# Designing a minibinder against an Acinetobacter acyl-CoA dehydrogenase domain protein

The target is the acyl-CoA dehydrogenase C-terminal domain-containing protein of Acinetobacter baumannii.

Target sequence: QSNEVLKPYLEKLAELKQQWLSLTKSIADKAKHSPEEIGAASVDYLYFSSYVVFAYLCARMAQVAHEKLESGTQEEAFYKAKLTTAKFFYQKLLHRTQSHAASIESGAESVMELDQDAFAF

Starting binder: DDDLDELVEEMLEIFDIQIRLYTILLEYYAKNDGADDDDNKRRVRIIENFIAQLKLLKDILKEVDEEDS

A model of the two together, with the target as the first chain:
Amino acid sequence: QSNEVLKPYLEKLAELKQQWLSLTKSIADKAKHSPEEIGAASVDYLYFSSYVVFAYLCARMAQVAHEKLESGTQEEAFYKAKLTTAKFFYQKLLHRTQSHAASIESGAESVMELDQDAFAF
Amino acid sequence: DDDLDELVEEMLEIFDIQIRLYTILLEYYAKNDGADDDDNKRRVRIIENFIAQLKLLKDILKEVDEEDS
Repeated sequence: QSNEVLKPYLEKLAELKQQWLSLTKSIADKAKHSPEEIGAASVDYLYFSSYVVFAYLCARMAQVAHEKLESGTQEEAFYKAKLTTAKFFYQKLLHRTQSHAASIESGAESVMELDQDAFAF
Repeated sequence: DDDLDELVEEMLEIFDIQIRLYTILLEYYAKNDGADDDDNKRRVRIIENFIAQLKLLKDILKEVDEEDS
């Protein structure tokens, strides 16, 4: 069971990637009728996308750290800290994707009612 | 087999769709519907920045994947 460290990360990544694709298709479908739907989702979509990339990087980091610890390394504390960091990201930070996903799915209605410039920082 | 490499290819495709979507939005505001509109010029610049950020994220992902292959 050489992949037991990586397995929960791969399962979560696959779940998020599928959700990311679903969100992307939803925006594309709405944009056929109103291009403003792309802008309304933009900030939350960038955040969701960034979290998925960081989740991938953390999984890669965990893979390398696991391999180094199995093969023997003089830097055990360093690689154990990397495993803890990946676990922290997946257990504590990655849940933020669901808030961003909910915001994306709400669509453009409230943004159009306030001001089309509301998401221009 | 490295399941992470399979995910990367799908993630890169999603980035390409995202960049296409923002390009559509860019073209929408760049058409100057009804005037030289400073609001549309500002929107265009903001969208260009979003596209650049998406391309940066995609490039980071590609660089990590290329180093492992």

Every structure and binding effect described here is computed, not measured.

## The middle of the binder's helices

True or false: L21F is predicted to cost the starting binder some of its binding.

Result: True, predicted binding falls. In helix 1, binder Leu21 rests against target Ile27, Ala28 and Ile38. Phenylalanine keeps only Ala28 and the binder shifts, suggesting that the ring fits poorly. The starting design remains the incumbent, the best so far and the base for the next mutant.

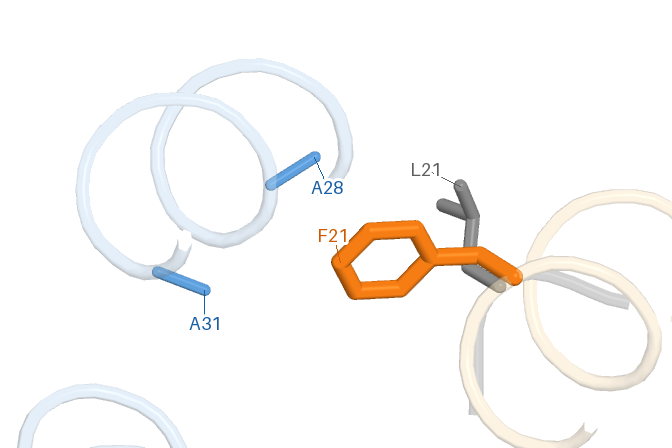
L21F near target Ala28 and Ala31, with the old binder laid onto the new pose; close-ups show old side chains in gray, new ones in orange and target residues in blue. Dashes in these pictures mark polar contacts in a single prediction; only those that persist from model to model count as bonds in the text.

Is the L57M mutant a poorer predicted binder than the incumbent?

Result: No, an equivalent one, and the incumbent stays. In helix 2, methionine keeps the leucine's contact with target Ser50 and also reaches target Leu46, while binder Tyr28 loses its hydrogen bond to target Glu36. Either hydrophobic side chain seems to serve.

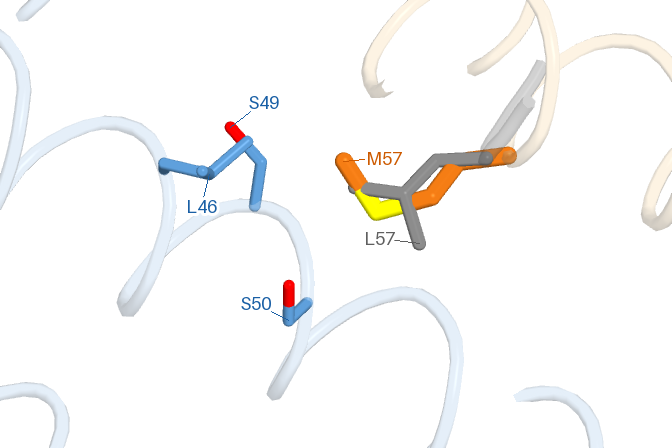
L57M beside target Leu46, Ser49 and Ser50.

Consider E10I, Q18R and D39E together. Do they raise, lower or preserve predicted binding?

Result: They lower it sharply and are dropped. The mutant has no reliable modelled placement. In the incumbent, binder Glu10 forms a salt bridge with target Lys17, and binder Gln18 hydrogen-bonds to target Ser49. Isoleucine cannot form that bridge and arginine may crowd the serine, but no edit can be singled out.

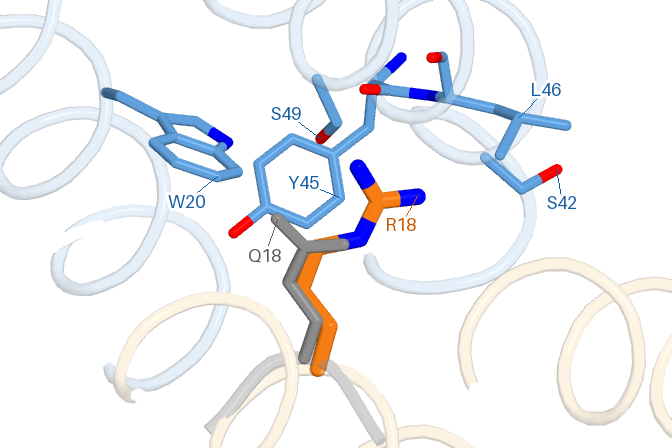
Q18R, laid onto the earlier design's pose, among target Trp20, Ser42, Tyr45, Leu46 and Ser49.

Are I14F, Q18F and V64R together likely to harm binding?

Result: Yes, they are predicted to be harmful and are not kept. Binder Phe14 retains the isoleucine's neighbours, target Lys17, Trp20 and Leu21. Binder Phe18 reaches target Ile27 but cannot hydrogen-bond to Ser49, and binder Arg64 loses target Tyr56. Either loss could contribute.

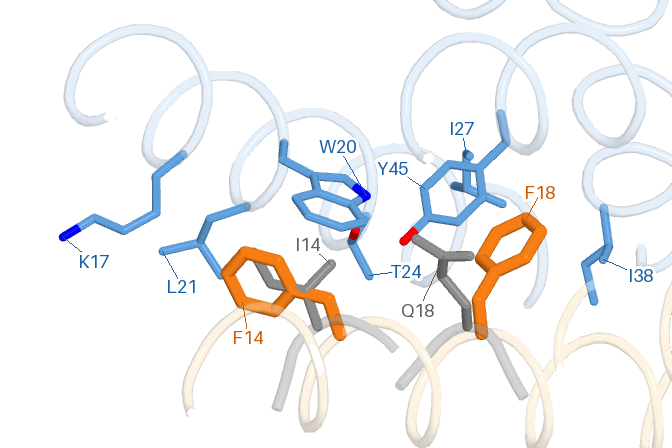
I14F and Q18F with target Lys17, Trp20, Leu21, Thr24, Ile27, Ile38 and Tyr45.

## Around target Tyr45 and Leu46

True or false: Q53F would cost the binder some of its predicted binding.

Result: False; the predicted gain is large, and this mutant becomes the incumbent. Both side chains touch target Leu46 from helix 2, but a nonpolar ring plausibly suits a leucine better than an amide does. Helix 1 also gains contacts: binder Gln18 hydrogen-bonds to target Trp20, binder Leu21 meets target Tyr45, and binder Tyr22 bonds to the backbone of target Leu46.

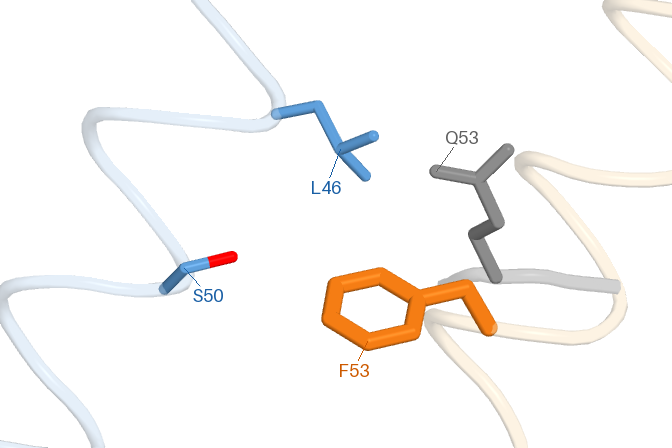
Q53F next to target Leu46 and Ser50.

Is the mutant with I14T, Y22F and D39T a poorer predicted binder than the incumbent?

Result: Yes, far poorer, so it is discarded. The smaller binder Thr14 keeps target Trp20 but loses Lys17 and Leu21. Without a hydroxyl, binder Phe22 gives up the hydrogen bonds to the target backbone at Ser42 and Leu46, and touches only Tyr45. Binder position 39 has no lasting contact either way. The helix 1 edits are the likelier causes.

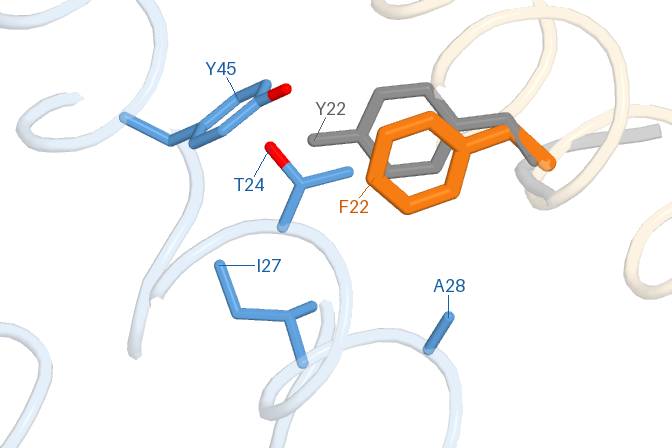
Y22F with target Thr24, Ile27, Ala28 and Tyr45, the old binder laid onto the new pose.

Consider D5N, I14T and F50I. Do they raise, lower or preserve predicted binding?

Result: They lower it greatly, and the incumbent stands. Binder Asn5 gains a hydrogen bond to target Arg60, but binder Thr14 again holds only target Trp20. Binder Ile50 keeps target Leu46 while losing Ser42 and Val43, which the phenylalanine covers. Thinner packing on both helices may explain the drop.

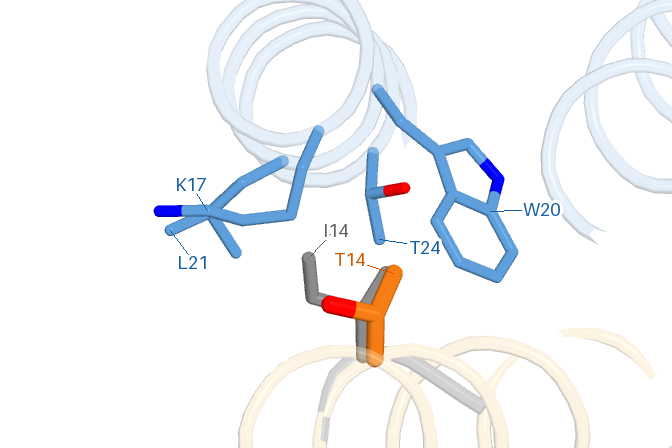
I14T facing target Lys17, Trp20, Leu21 and Thr24.

Is R43A likely to harm binding?

Result: Yes, it is predicted to be very harmful and is rejected. Binder Arg43 only grazes target Asp115, and alanine makes no lasting contact, which hardly explains so large a loss. The helix 1 contacts that arrived with Q53F also vanish, so the effect may be indirect.

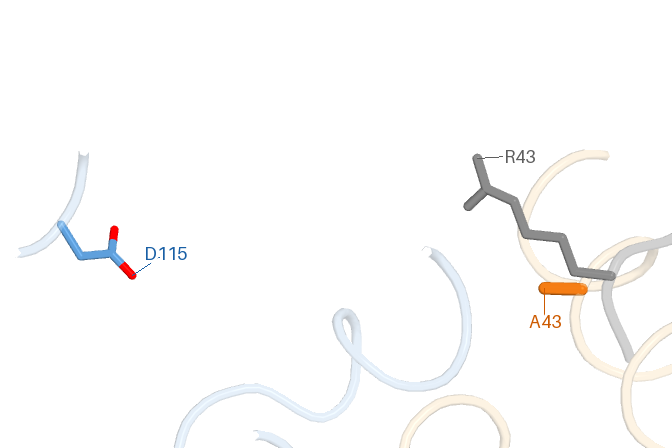
R43A and target Asp115.

True or false: Q18E, Y22F and D68H together would cost the binder predicted binding.

Result: False; predicted binding improves, and all three edits join Q53F in the new incumbent. Binder Glu18 keeps the hydrogen bonds to target Trp20 and Ser49, both able to donate to a carboxylate. Binder Phe22 loses its bonds to the target backbone but lies against Ser42, Tyr45 and Leu46. Binder His68 trades a salt bridge with target Arg60 for hydrogen bonds to Arg60 and Gln63. The credit cannot be divided.

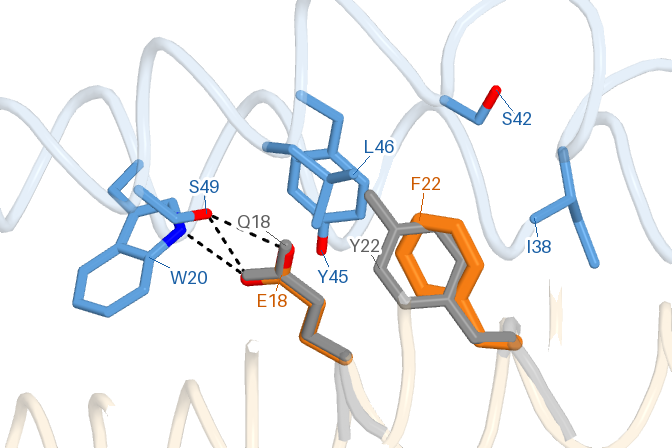
Y22F and Q18E among target Trp20, Ile38, Ser42, Tyr45, Leu46 and Ser49.

## Along the binder's first helix

Is the mutant with D2Y, L21K and Y29R a poorer predicted binder than the incumbent?

Result: Yes, much poorer, and it is set aside. Binder Tyr2 exchanges a salt bridge with target Arg60 for contact with Ala14, and binder Arg29 meets target Pro35. Binder Lys21 leaves target Ile27 and Ile38, only brushing Ala28, and the pose moves. A charge probably suits that nonpolar patch badly, though the edit is not tested alone.

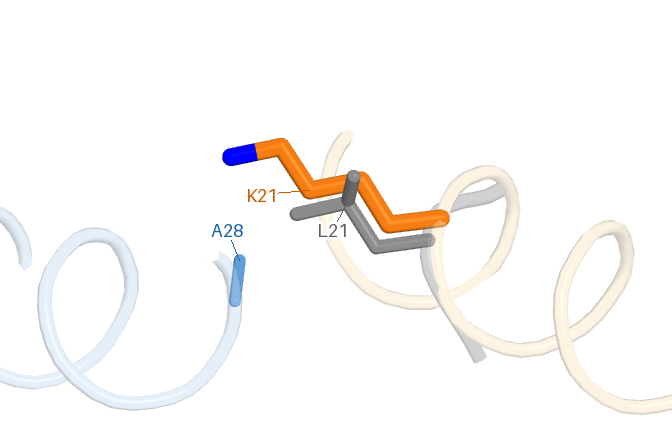
L21K near target Ala28, with the old binder laid onto the new pose.

Consider D5N, M11L and D65L. Do they raise, lower or preserve predicted binding?

Result: They roughly preserve it, and the incumbent stays. Binder Asn5 hydrogen-bonds to target Arg60 in place of a salt bridge, while binder Leu65 loses the aspartate's links to target Tyr56 and Arg60. Binder Leu11 keeps target Trp20 and Val52 but swaps Val53 for Lys17. These salt bridges appear dispensable in this combination.

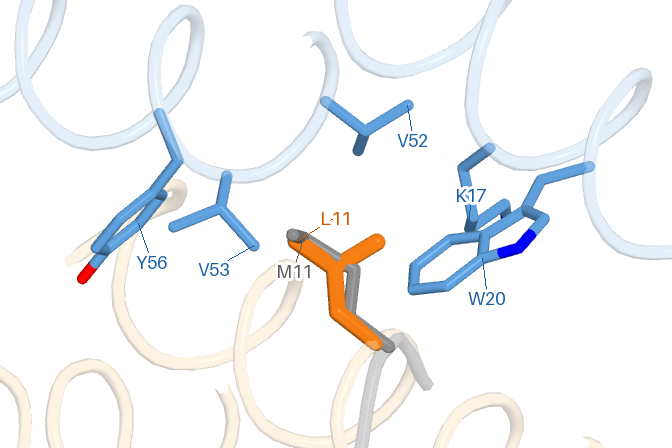
M11L with target Lys17, Trp20, Val52, Val53 and Tyr56.

Is L21I likely to harm binding?

Result: Yes, it is predicted to be harmful and is not adopted. Binder Ile21 touches target Thr24 instead of Ile27, Ala28 and Ile38. The binder shifts, and its Met11 leaves target Trp20. Isoleucine is as large and oily as leucine but branches nearer the backbone, so shape probably matters.

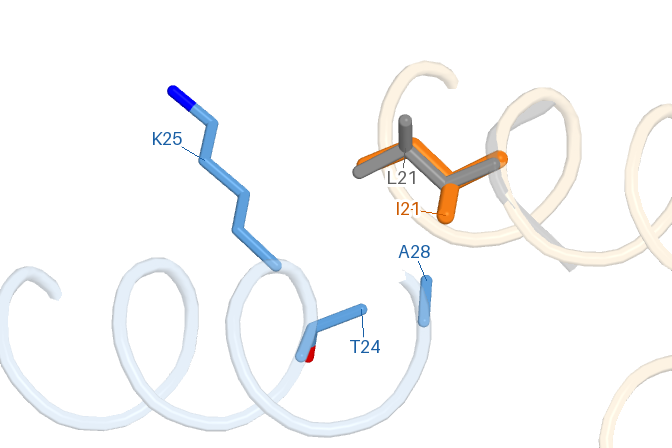
L21I near target Thr24, Lys25 and Ala28, with the old binder laid onto the new pose.

True or false: L7M, I14T and L21I together would cost the binder predicted binding.

Result: False; binding is expected to stay about level, and the incumbent remains. The pose shifts again, with binder Ile21 now against target Lys25. Binder Met7 adds target Lys17 to Leu13 and Ala14, and binder Thr14 holds target Lys17 and Trp20 but loses Leu21. The other edits evidently offset L21I, though the contacts do not show how.

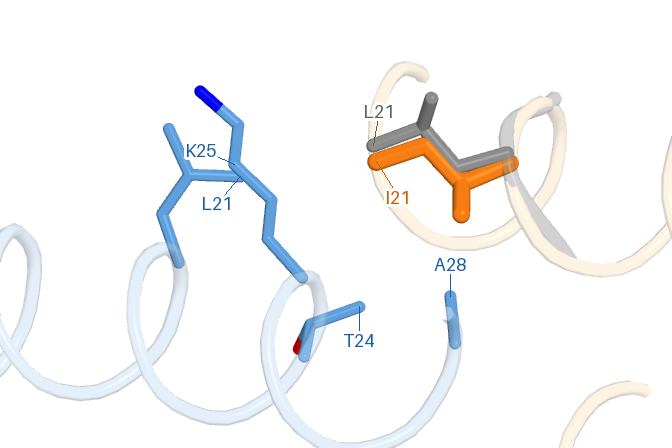
L21I with target Leu21, Thr24, Lys25 and Ala28, the old binder laid onto the new pose.

## The ends of helix 2 and the target's Trp20 patch

Is the V64D mutant a poorer predicted binder than the incumbent?

Result: No, a comparable one, and it is not carried forward. Near the binder's C-terminus, aspartate keeps the valine's contacts with target Tyr56 and Leu57 and adds a hydrogen bond to Tyr56. Binder His68 meanwhile loses its bonds to target Arg60 and Gln63, so the changes may cancel.

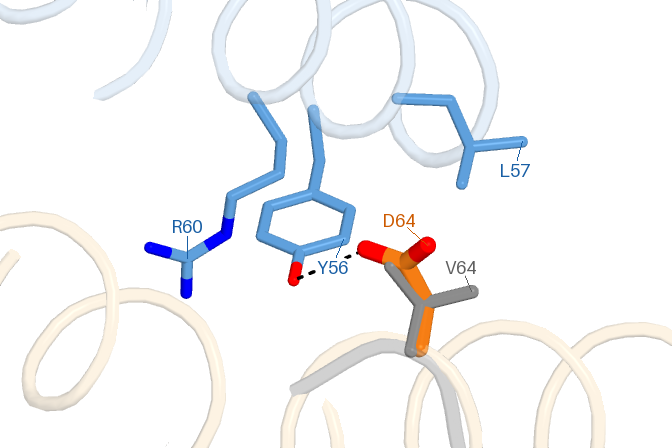
V64D beside target Tyr56, Leu57 and Arg60.

Consider M11L alone. Does it raise, lower or preserve predicted binding?

Result: It lowers it, so methionine stays. Leucine again keeps target Trp20 and Val52 and trades Val53 for Lys17. The longer, unbranched methionine may fit this hydrophobic patch better, although the cost is not apparent alongside D5N and D65L.

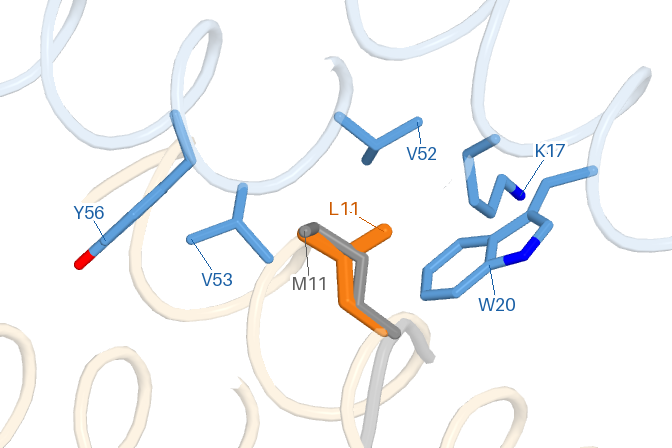
M11L facing target Lys17, Trp20, Val52, Val53 and Tyr56.

Is D39T likely to harm binding?

Result: No, it is predicted to be neutral, and the incumbent is unchanged. Neither side chain at this helix 2 position stays in contact with the target. This suggests that D39T contributes little to the earlier loss with I14T and Y22F.

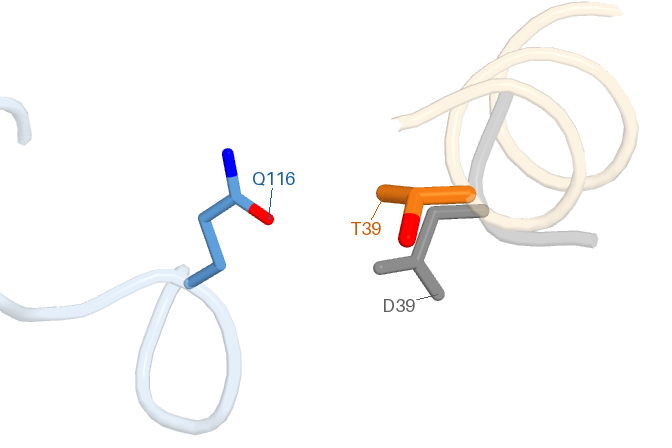
D39T and target Gln116.

True or false: I14R would cost the binder predicted binding.

Result: True; the predicted loss is large, and the edit is dropped. Arginine still touches target Trp20 and Leu21 but loses Lys17. A positive charge beside that lysine and against nonpolar side chains is a plausible cause.

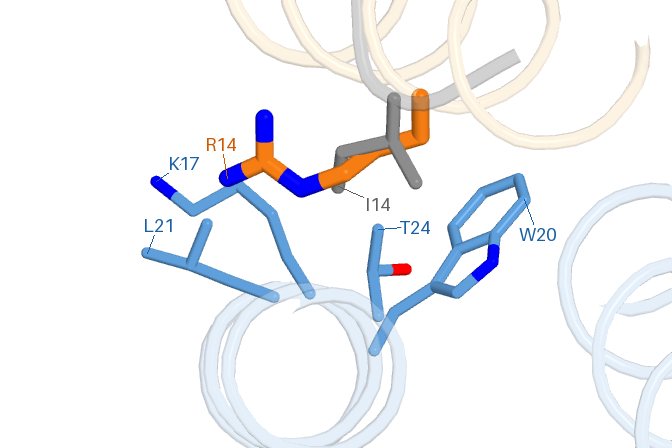
I14R among target Lys17, Trp20, Leu21 and Thr24.

## What the target wants from a binder

The best design carries Q18E, Y22F, Q53F and D68H. It is predicted to bind far better than the starting design, with a confidently modelled interface.

Final binder: DDDLDELVEEMLEIFDIEIRLFTILLEYYAKNDGADDDDNKRRVRIIENFIAFLKLLKDILKEVDEEHS

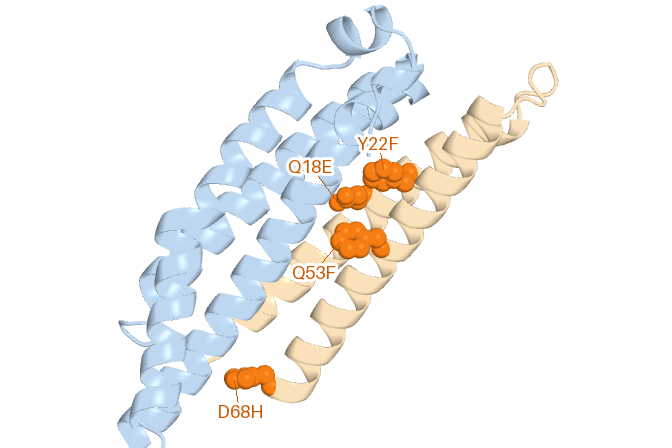
The final complex, with the target in pale blue, the binder in pale orange and side chains that differ from the start as orange spheres.

The predictions favor a hydrophobic stripe along binder helix 1: Met11 against target Trp20, Val52 and Val53, Ile14 against target Trp20 and Leu21, and Leu21 against target Ile27, Ala28 and Ile38. Within it, binder position 18 seems to suit a hydrogen-bond acceptor for target Trp20 and Ser49, and position 22 an aromatic ring beside target Tyr45.

On binder helix 2, they favor nonpolar side chains around target Leu46, including Phe50 and especially Phe53. The latter brings a large predicted gain, although it shows no steady target contact in the final model. Binder Arg43 is also worth keeping despite its slight contact. There is more latitude at binder positions 39, 57 and 64, and among the polar partners of target Arg60.

The predictions disfavor arginine at binder position 14, alanine at 43 and, as lone edits, leucine at 11 or phenylalanine or isoleucine at 21. Every replacement tried for binder Leu21 comes with a shifted pose. Combinations need their own assessment, since an edit that lowers predicted binding alone can be tolerated alongside others.